# Refining a minibinder against a phage head-tail adaptor

The target is a phage head-tail adaptor from Cellulosilyticum: MRYIKFTLEQLVRVQDALGQWKESWEPIQDISVATSSKLYSTVTDDAVYRKYAPTGITMFKGFEKRGTYRILNNDITYEVQSFNTDSRITQLLLKEVVMSE

The starting design is a 77-residue helical minibinder: QNLRARFNSPKGRWLLNFVEDFFEQGGGSEEAAIAYLRALFRQMAEDEGEDDEDEVDDLVDDYADDLVEVVDALLAQ

Structure prediction before any mutation:
Amino acid sequence: MRYIKFTLEQLVRVQDALGQWKESWEPIQDISVATSSKLYSTVTDDAVYRKYAPTGITMFKGFEKRGTYRILNNDITYEVQSFNTDSRITQLLLKEVVMSE
Amino acid sequence: QNLRARFNSPKGRWLLNFVEDFFEQGGGSEEAAIAYLRALFRQMAEDEGEDDEDEVDDLVDDYADDLVEVVDALLAQ
């Protein structure tokens, strides 16, 4: 298990030159996460990719309660489904985002 | 497979993958698994600028019973 660096991004609303509101991912900082994202496919006749939802732990505690976040590096992007900062270790529920499909 | 249903909490899911990685690296005992977890938590604490072994011990204690349960379940397969 590796404790590796990701870019933390927060979803923000920005107004474009035409006055239209757009959502944008704004980089906040780098954080380190020990992720348990090994995904195993069980293939059957009705094969659905039944993926074990990835999870992570981190020492970072700067998540805003109402904020929407993702973490990414060159290899993988995770949407942060939930975060729990009540203890010394923050527990993350993650969802892999397939950006290149 | 039944292990994923048994260890389906966020902590349990994380621990299952942690122990599978530990076994892939040649681990095979509860004591060695605890040492592997401690090394990870020490690295995490050092990266955050905290070098307090009592803090690392507390983190390990929070996870140790669940870790041992996962190790024993995988060894029983």

The site spans a patch of target strands, including A34, T55, I57, Q91 and L93, and loop residues such as M1, Y3, Y52, M59, R88 and I89. The binder faces it mainly with helices 2, 3 and 4.

All structures and outcomes here come from computation, and no affinity has been measured. Each step applies its changes to the running best, initially the starting design, and is compared with it.

## Step 1: R13L + W14L

With R13L + W14L, predicted affinity is lower, and neither change is kept. On helix 2, R13 rests against target T55, while W14 covers target M1, T55, G56 and I57 and hydrogen-bonds to the A34 backbone. L13 makes no lasting contact, L14 reaches only target I57 and Q91, and the binder shifts. Leucine probably cannot replace tryptophan's broad ring and donor NH, though the loss of R13 may also count.

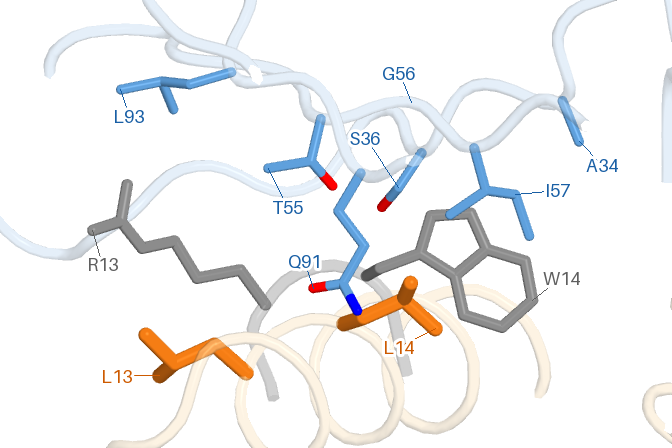
W14L and R13L near target A34, T55 and I57, with old side chains gray, new ones orange and target residues blue. Only one of the repeated predictions is pictured each time, with dashes for its possible hydrogen bonds; some don't hold up in repeat predictions, and the text doesn't count them.

## Step 2: E20I + M44Q

E20I + M44Q is computed to be strongly unfavorable and is discarded. E20 on helix 2 only grazes target K38, whereas M44 on helix 3 nestles among target Y3, I57, T58 and M59. The variant cannot be placed reliably, but a polar amide in that largely nonpolar spot is a plausible cause.

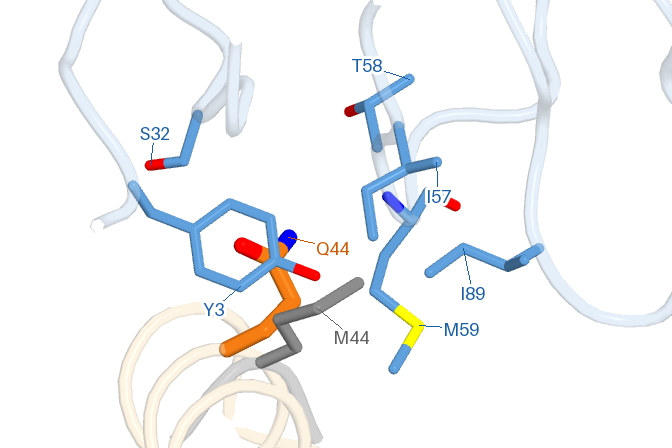
M44Q beside target Y3, I57, T58 and M59.

## Step 3: D21R + L40A

The pair D21R + L40A is predicted to be highly deleterious, so the starting design stays. D21 on helix 2 hydrogen-bonds to the backbone of target M1, and L40 on helix 3 lies against target A34. No dependable binding mode emerges. Arginine reverses the charge and alanine removes most of a hydrophobic side chain, and either could be responsible.

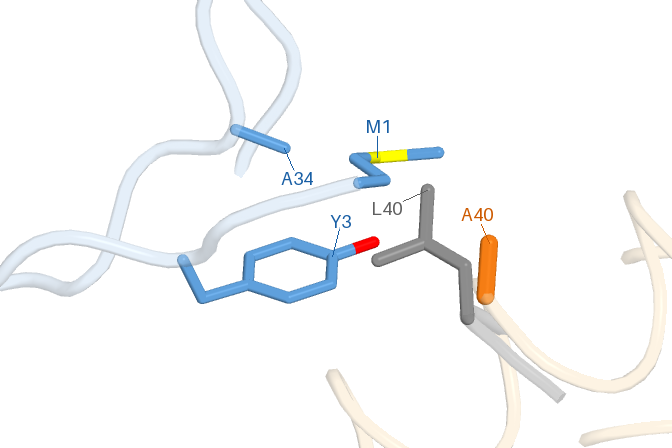
L40A beside target M1, Y3 and A34.

## Step 4: D21W + M44Y

Predicted affinity decreases sharply with D21W + M44Y, which is also dropped. The placement of the binder is again uncertain. Tryptophan removes the carboxylate facing target M1, while tyrosine brings a rigid ring and a hydroxyl to the spot between target Y3 and I57, where flexible methionine may fit more easily.

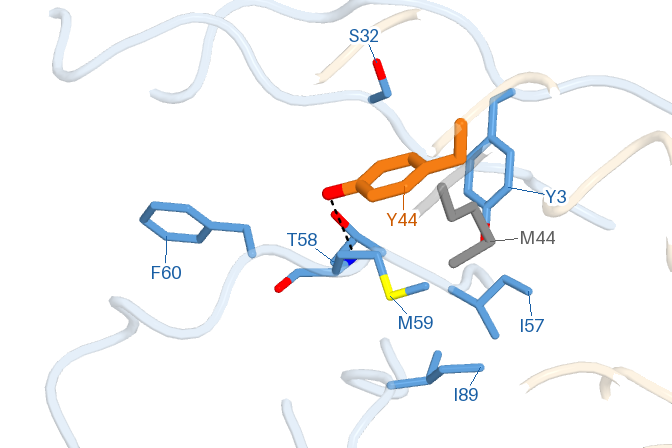
M44Y among target Y3, S32, I57 and M59.

## Step 5: L40M + M44F

The L40M + M44F variant is predicted to bind more weakly and is set aside. M40 still touches target A34. F44 keeps methionine's partners and adds target S32, V33, A34 and I89, while binder P10 loses target L93. Touching more residues need not mean fitting better: the ring may crowd this spot, although M40 could share the blame.

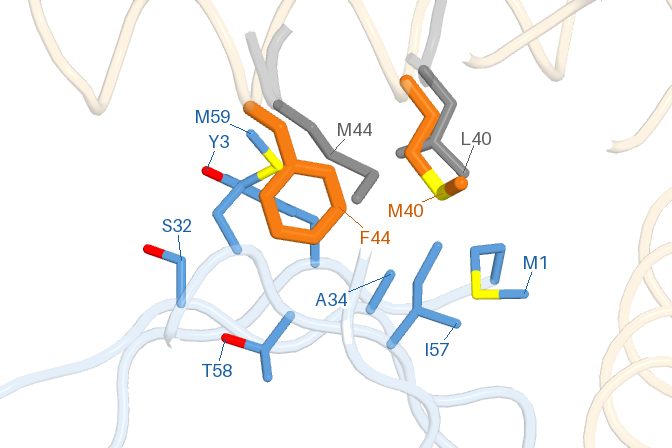
M44F and L40M near target Y3, A34, I57 and M59.

## Step 6: K11A + E24Q

K11A + E24Q lowers predicted affinity and is not carried forward. Both positions are on helix 2. K11 only brushes target Q91, whereas A11 sits against it and forms a backbone hydrogen bond. Q24 turns a salt bridge with target K38 into a hydrogen bond, and binder D21 pairs with that lysine instead. Binder L59 also loses target R88. These mixed effects give no clear explanation.

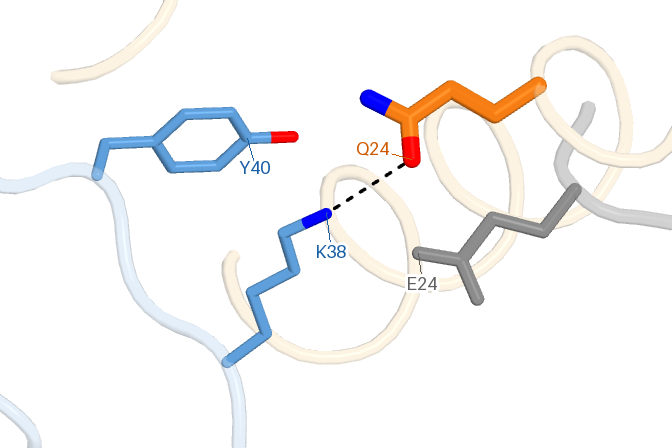
E24Q beside target K38 and Y40.

## Step 7: E24H + L40V

For E24H + L40V, predicted affinity is far lower, and the running best is unchanged. The model cannot settle on a complex. Histidine gives up the negative charge facing target K38. Valine is shorter than leucine and less suited to a helix, so it may support the contact with target A34 poorly.

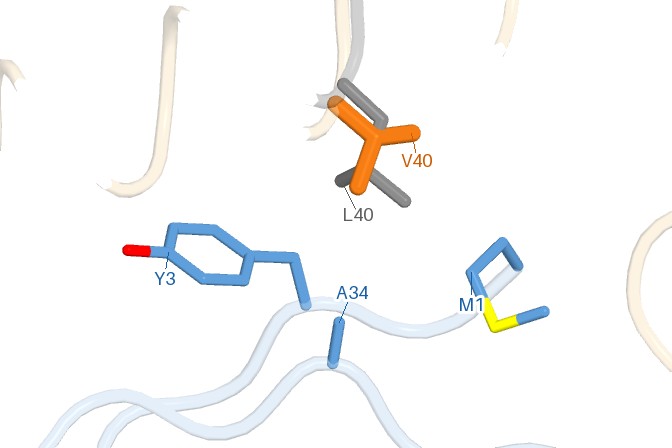
L40V beside target M1, Y3 and A34.

## Step 8: D21E + Q43E

Predicted affinity increases with D21E + Q43E, and this becomes the running best. E21 keeps the hydrogen bond to the backbone of target M1 and now packs against that residue too, plausibly through its extra methylene. On helix 3, Q43 has no regular partner, but E43 leans on target Y3. Binder D47 also gains a hydrogen bond to target S32. Both changes engage the target's N-terminal segment, and their contributions cannot be separated.

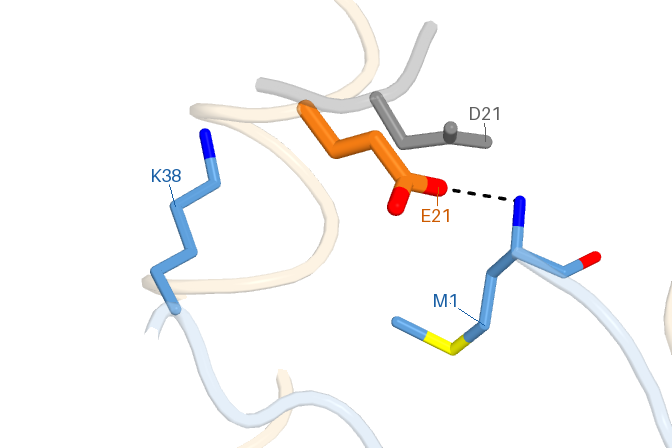
D21E beside target M1 and K38.

## Step 9: Q1S + D47V

Q1S + D47V is predicted to be beneficial, and both changes are carried forward. Binder position 1 stays clear of the target. On helix 3, V47 gives up the hydrogen bond to target S32 but still meets Y3, whose ring may prefer a nonpolar neighbor. Elsewhere, binder E43 gains a salt bridge with target R2, N17 a hydrogen bond to target T55, and M44 a contact with target I89. Some contacts disappear, including the hydrogen bond from binder W14 to target A34.

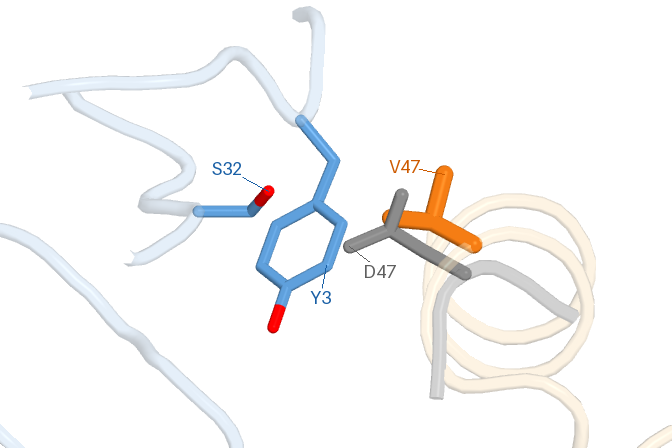
D47V beside target Y3 and S32.

## Step 10: P10L + Y63E

Together, P10L + Y63E are predicted to be neutral and are not adopted. On helix 2, P10 touches target Q91, whereas L10 reaches the hydrophobic F83, L92 and L93. On helix 4, Y63 hydrogen-bonds to target Q91, but E63 finds no stable partner. A gain and a loss may be cancelling.

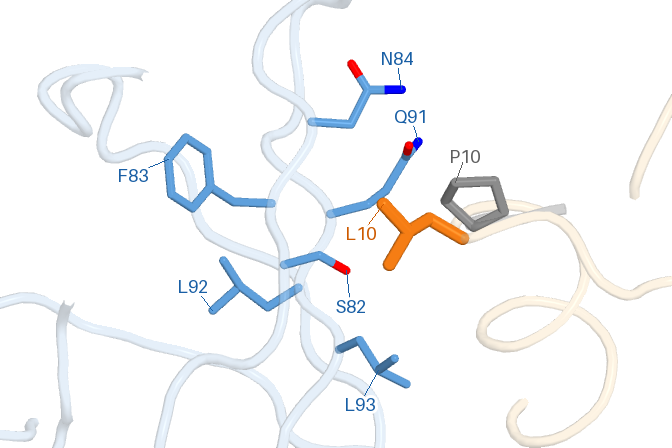
P10L near target F83, Q91, L92 and L93.

## Step 11: E43M + E55Q

With E43M + E55Q, the binder is predicted to bind much more weakly, so both glutamates stay. E43 forms a salt bridge with target R2, and E55 on helix 4 forms one with target R88. Neither replacement is charged, and no trustworthy structure results. This suggests that at least one of these ion pairs matters.

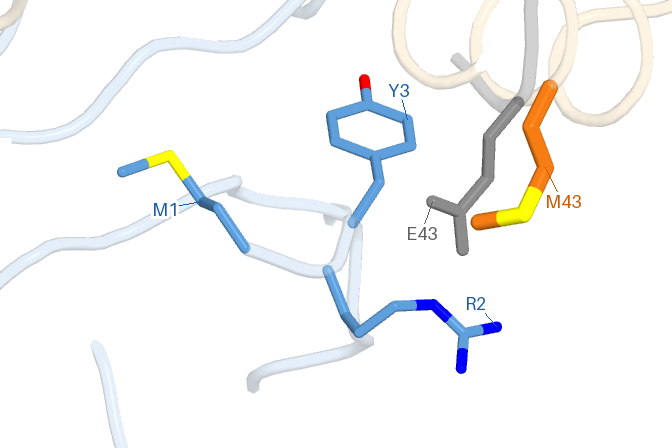
E43M near target M1, R2 and Y3, with the variant overlaid on the earlier design's pose.

## Step 12: E20M + L40Y

E20M + L40Y causes a large decrease in predicted affinity and is rejected. M20 still touches target Y40 but loses glutamate's hydrogen bond to it. The binder's new tyrosine keeps the contact with target A34 and hydrogen-bonds to the M1 backbone, where leucine packs against M1. The binder shifts, breaking the links from its N17, Y36 and E43 to target T55, M1 and R2, respectively. The ring may be too bulky here.

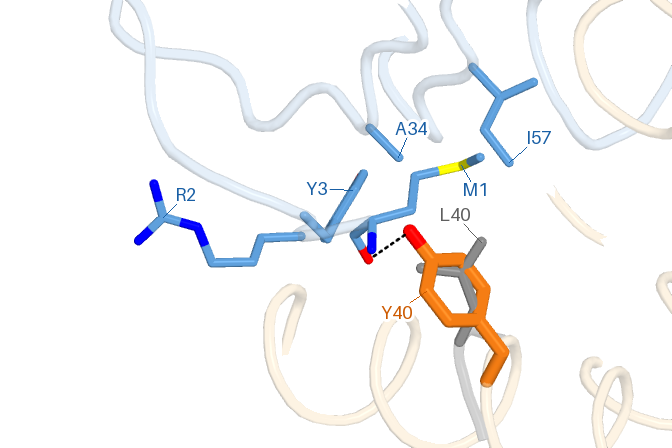
L40Y near target M1, R2, Y3 and A34.

## Step 13: E21Q + E48R

E21Q + E48R is computed to be very unfavorable and is not kept. E21 engages target M1, while E48 on helix 3 hydrogen-bonds to target Y3 and lies against M59. The variant's position is too uncertain to read contacts from. Removing one negative charge and reversing another may suit the target's positively charged N-terminal segment poorly.

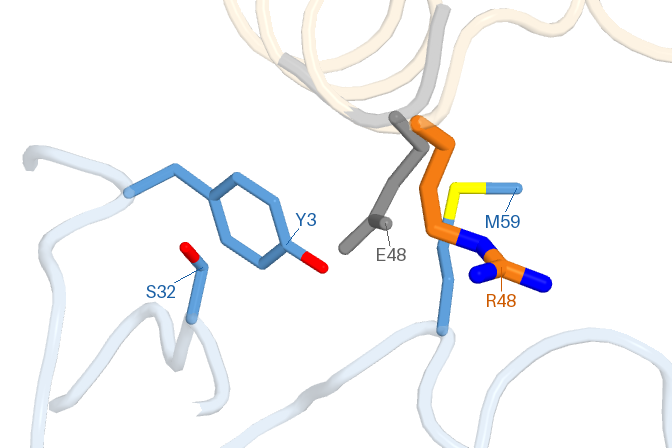
E48R near target Y3, S32 and M59, with the variant overlaid on the earlier design's pose.

## Step 14: R4E + P10L

Predicted affinity is higher with R4E + P10L, which becomes the running best. On helix 1, E4 touches target Y52 just as arginine does. L10 extends beyond target Q91 to F83, N84 and L93. Binder W14 regains its hydrogen bond to target A34, and binder E20 forms a salt bridge with target K51. Unlike in step 10, Y63 is retained, but R4E also differs, so the gain belongs to the pair.

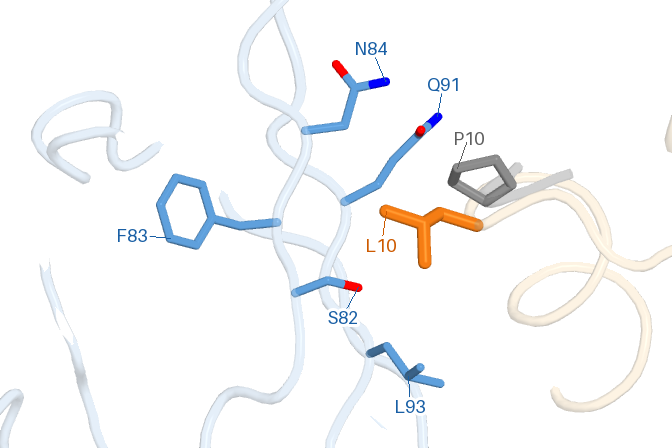
P10L near target F83, N84, Q91 and L93.

## Step 15: Q25E + Y36R

Q25E + Y36R leaves predicted affinity about the same, and the running best stands. Position 25 on helix 2 hardly reaches target M1 with either side chain. On helix 3, R36 loses tyrosine's hydrogen bond to the M1 backbone and only skims that residue. The bond appears dispensable, perhaps because binder E21 also holds M1.

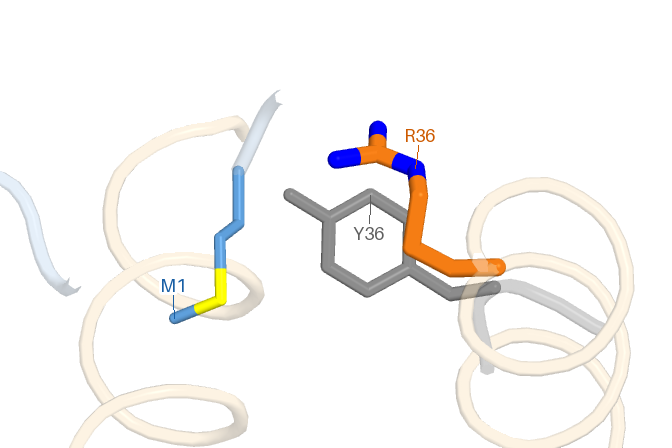
Y36R beside target M1.

## Step 16: Y36R + L59M

The combination Y36R + L59M is predicted to be neutral and is not retained. R36 has no persistent contact this time. On helix 4, methionine lies against target R88 and I89 just as leucine does, consistent with a similar hydrophobic role. New contacts, including binder F41 with target I57 and binder Y63 with target I89, bring no net predicted gain.

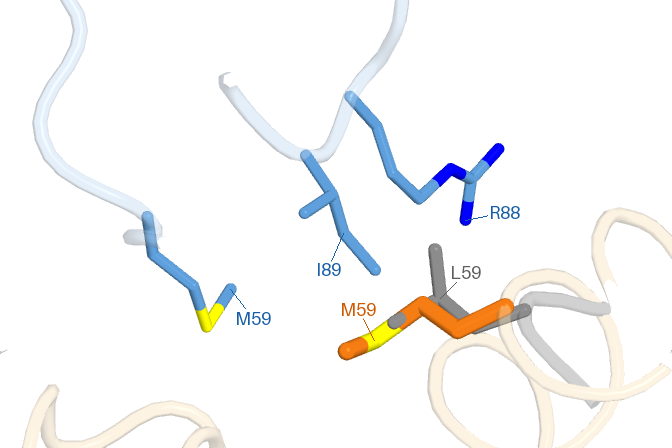
L59M beside target M59, R88 and I89.

## Step 17: L10N + L59F

With L10N + L59F, predicted affinity is essentially unchanged, so the running best remains. N10 keeps only target Q91, losing F83, N84 and L93. F59 adds target M59 to R88 and I89. Binder E4 gains a hydrogen bond to the backbone of target A53, while binder D58 loses its salt bridge with target R88. Either these effects offset one another, or leucine at position 10 matters less than its contacts suggest.

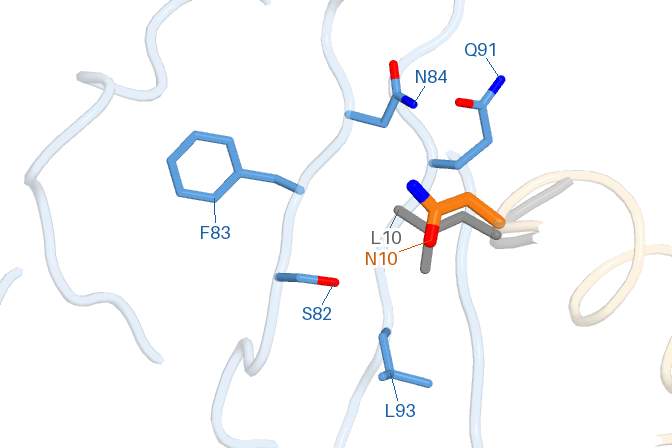
L10N near target F83, N84, Q91 and L93.

## What this target wants from a binder

The overall best is the design from step 14: SNLEARFNSLKGRWLLNFVEEFFEQGGGSEEAAIAYLRALFREMAEVEGEDDEDEVDDLVDDYADDLVEVVDALLAQ

It carries Q1S + R4E + P10L + D21E + Q43E + D47V, has a confidently modelled interface, and is predicted to bind far more tightly than the start.

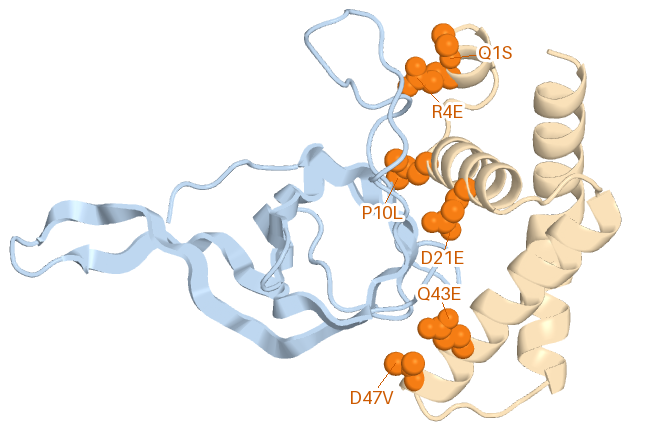
The whole final complex, with the target pale blue, the binder pale orange and side chains that differ from the start as orange spheres.

Because changes come in pairs, individual preferences are inferences. The predictions favor a hydrophobic center: binder W14 across target M1, T55, G56 and I57, binder L40 against target M1 and A34, and binder M44 among target Y3, I57, M59 and I89. Nonpolar V47 suits the neighboring target Y3.

Around this center, they favor acidic side chains: binder E21 at target M1, E43 at R2, E48 at Y3, E20 at K51, and E55 or D58 near R88. Binder N17 and Y63 add hydrogen bonds to target T55 and Q91.

The binder's edges look more tolerant. Position 59 accommodates leucine, methionine or phenylalanine, position 36 accepts arginine, and leucine at position 10 fits well without appearing essential.

The predictions argue against shrinking W14, making position 40 smaller or bulkier, placing a polar or aromatic residue at position 44, and neutralizing or reversing the acidic residues that face the target.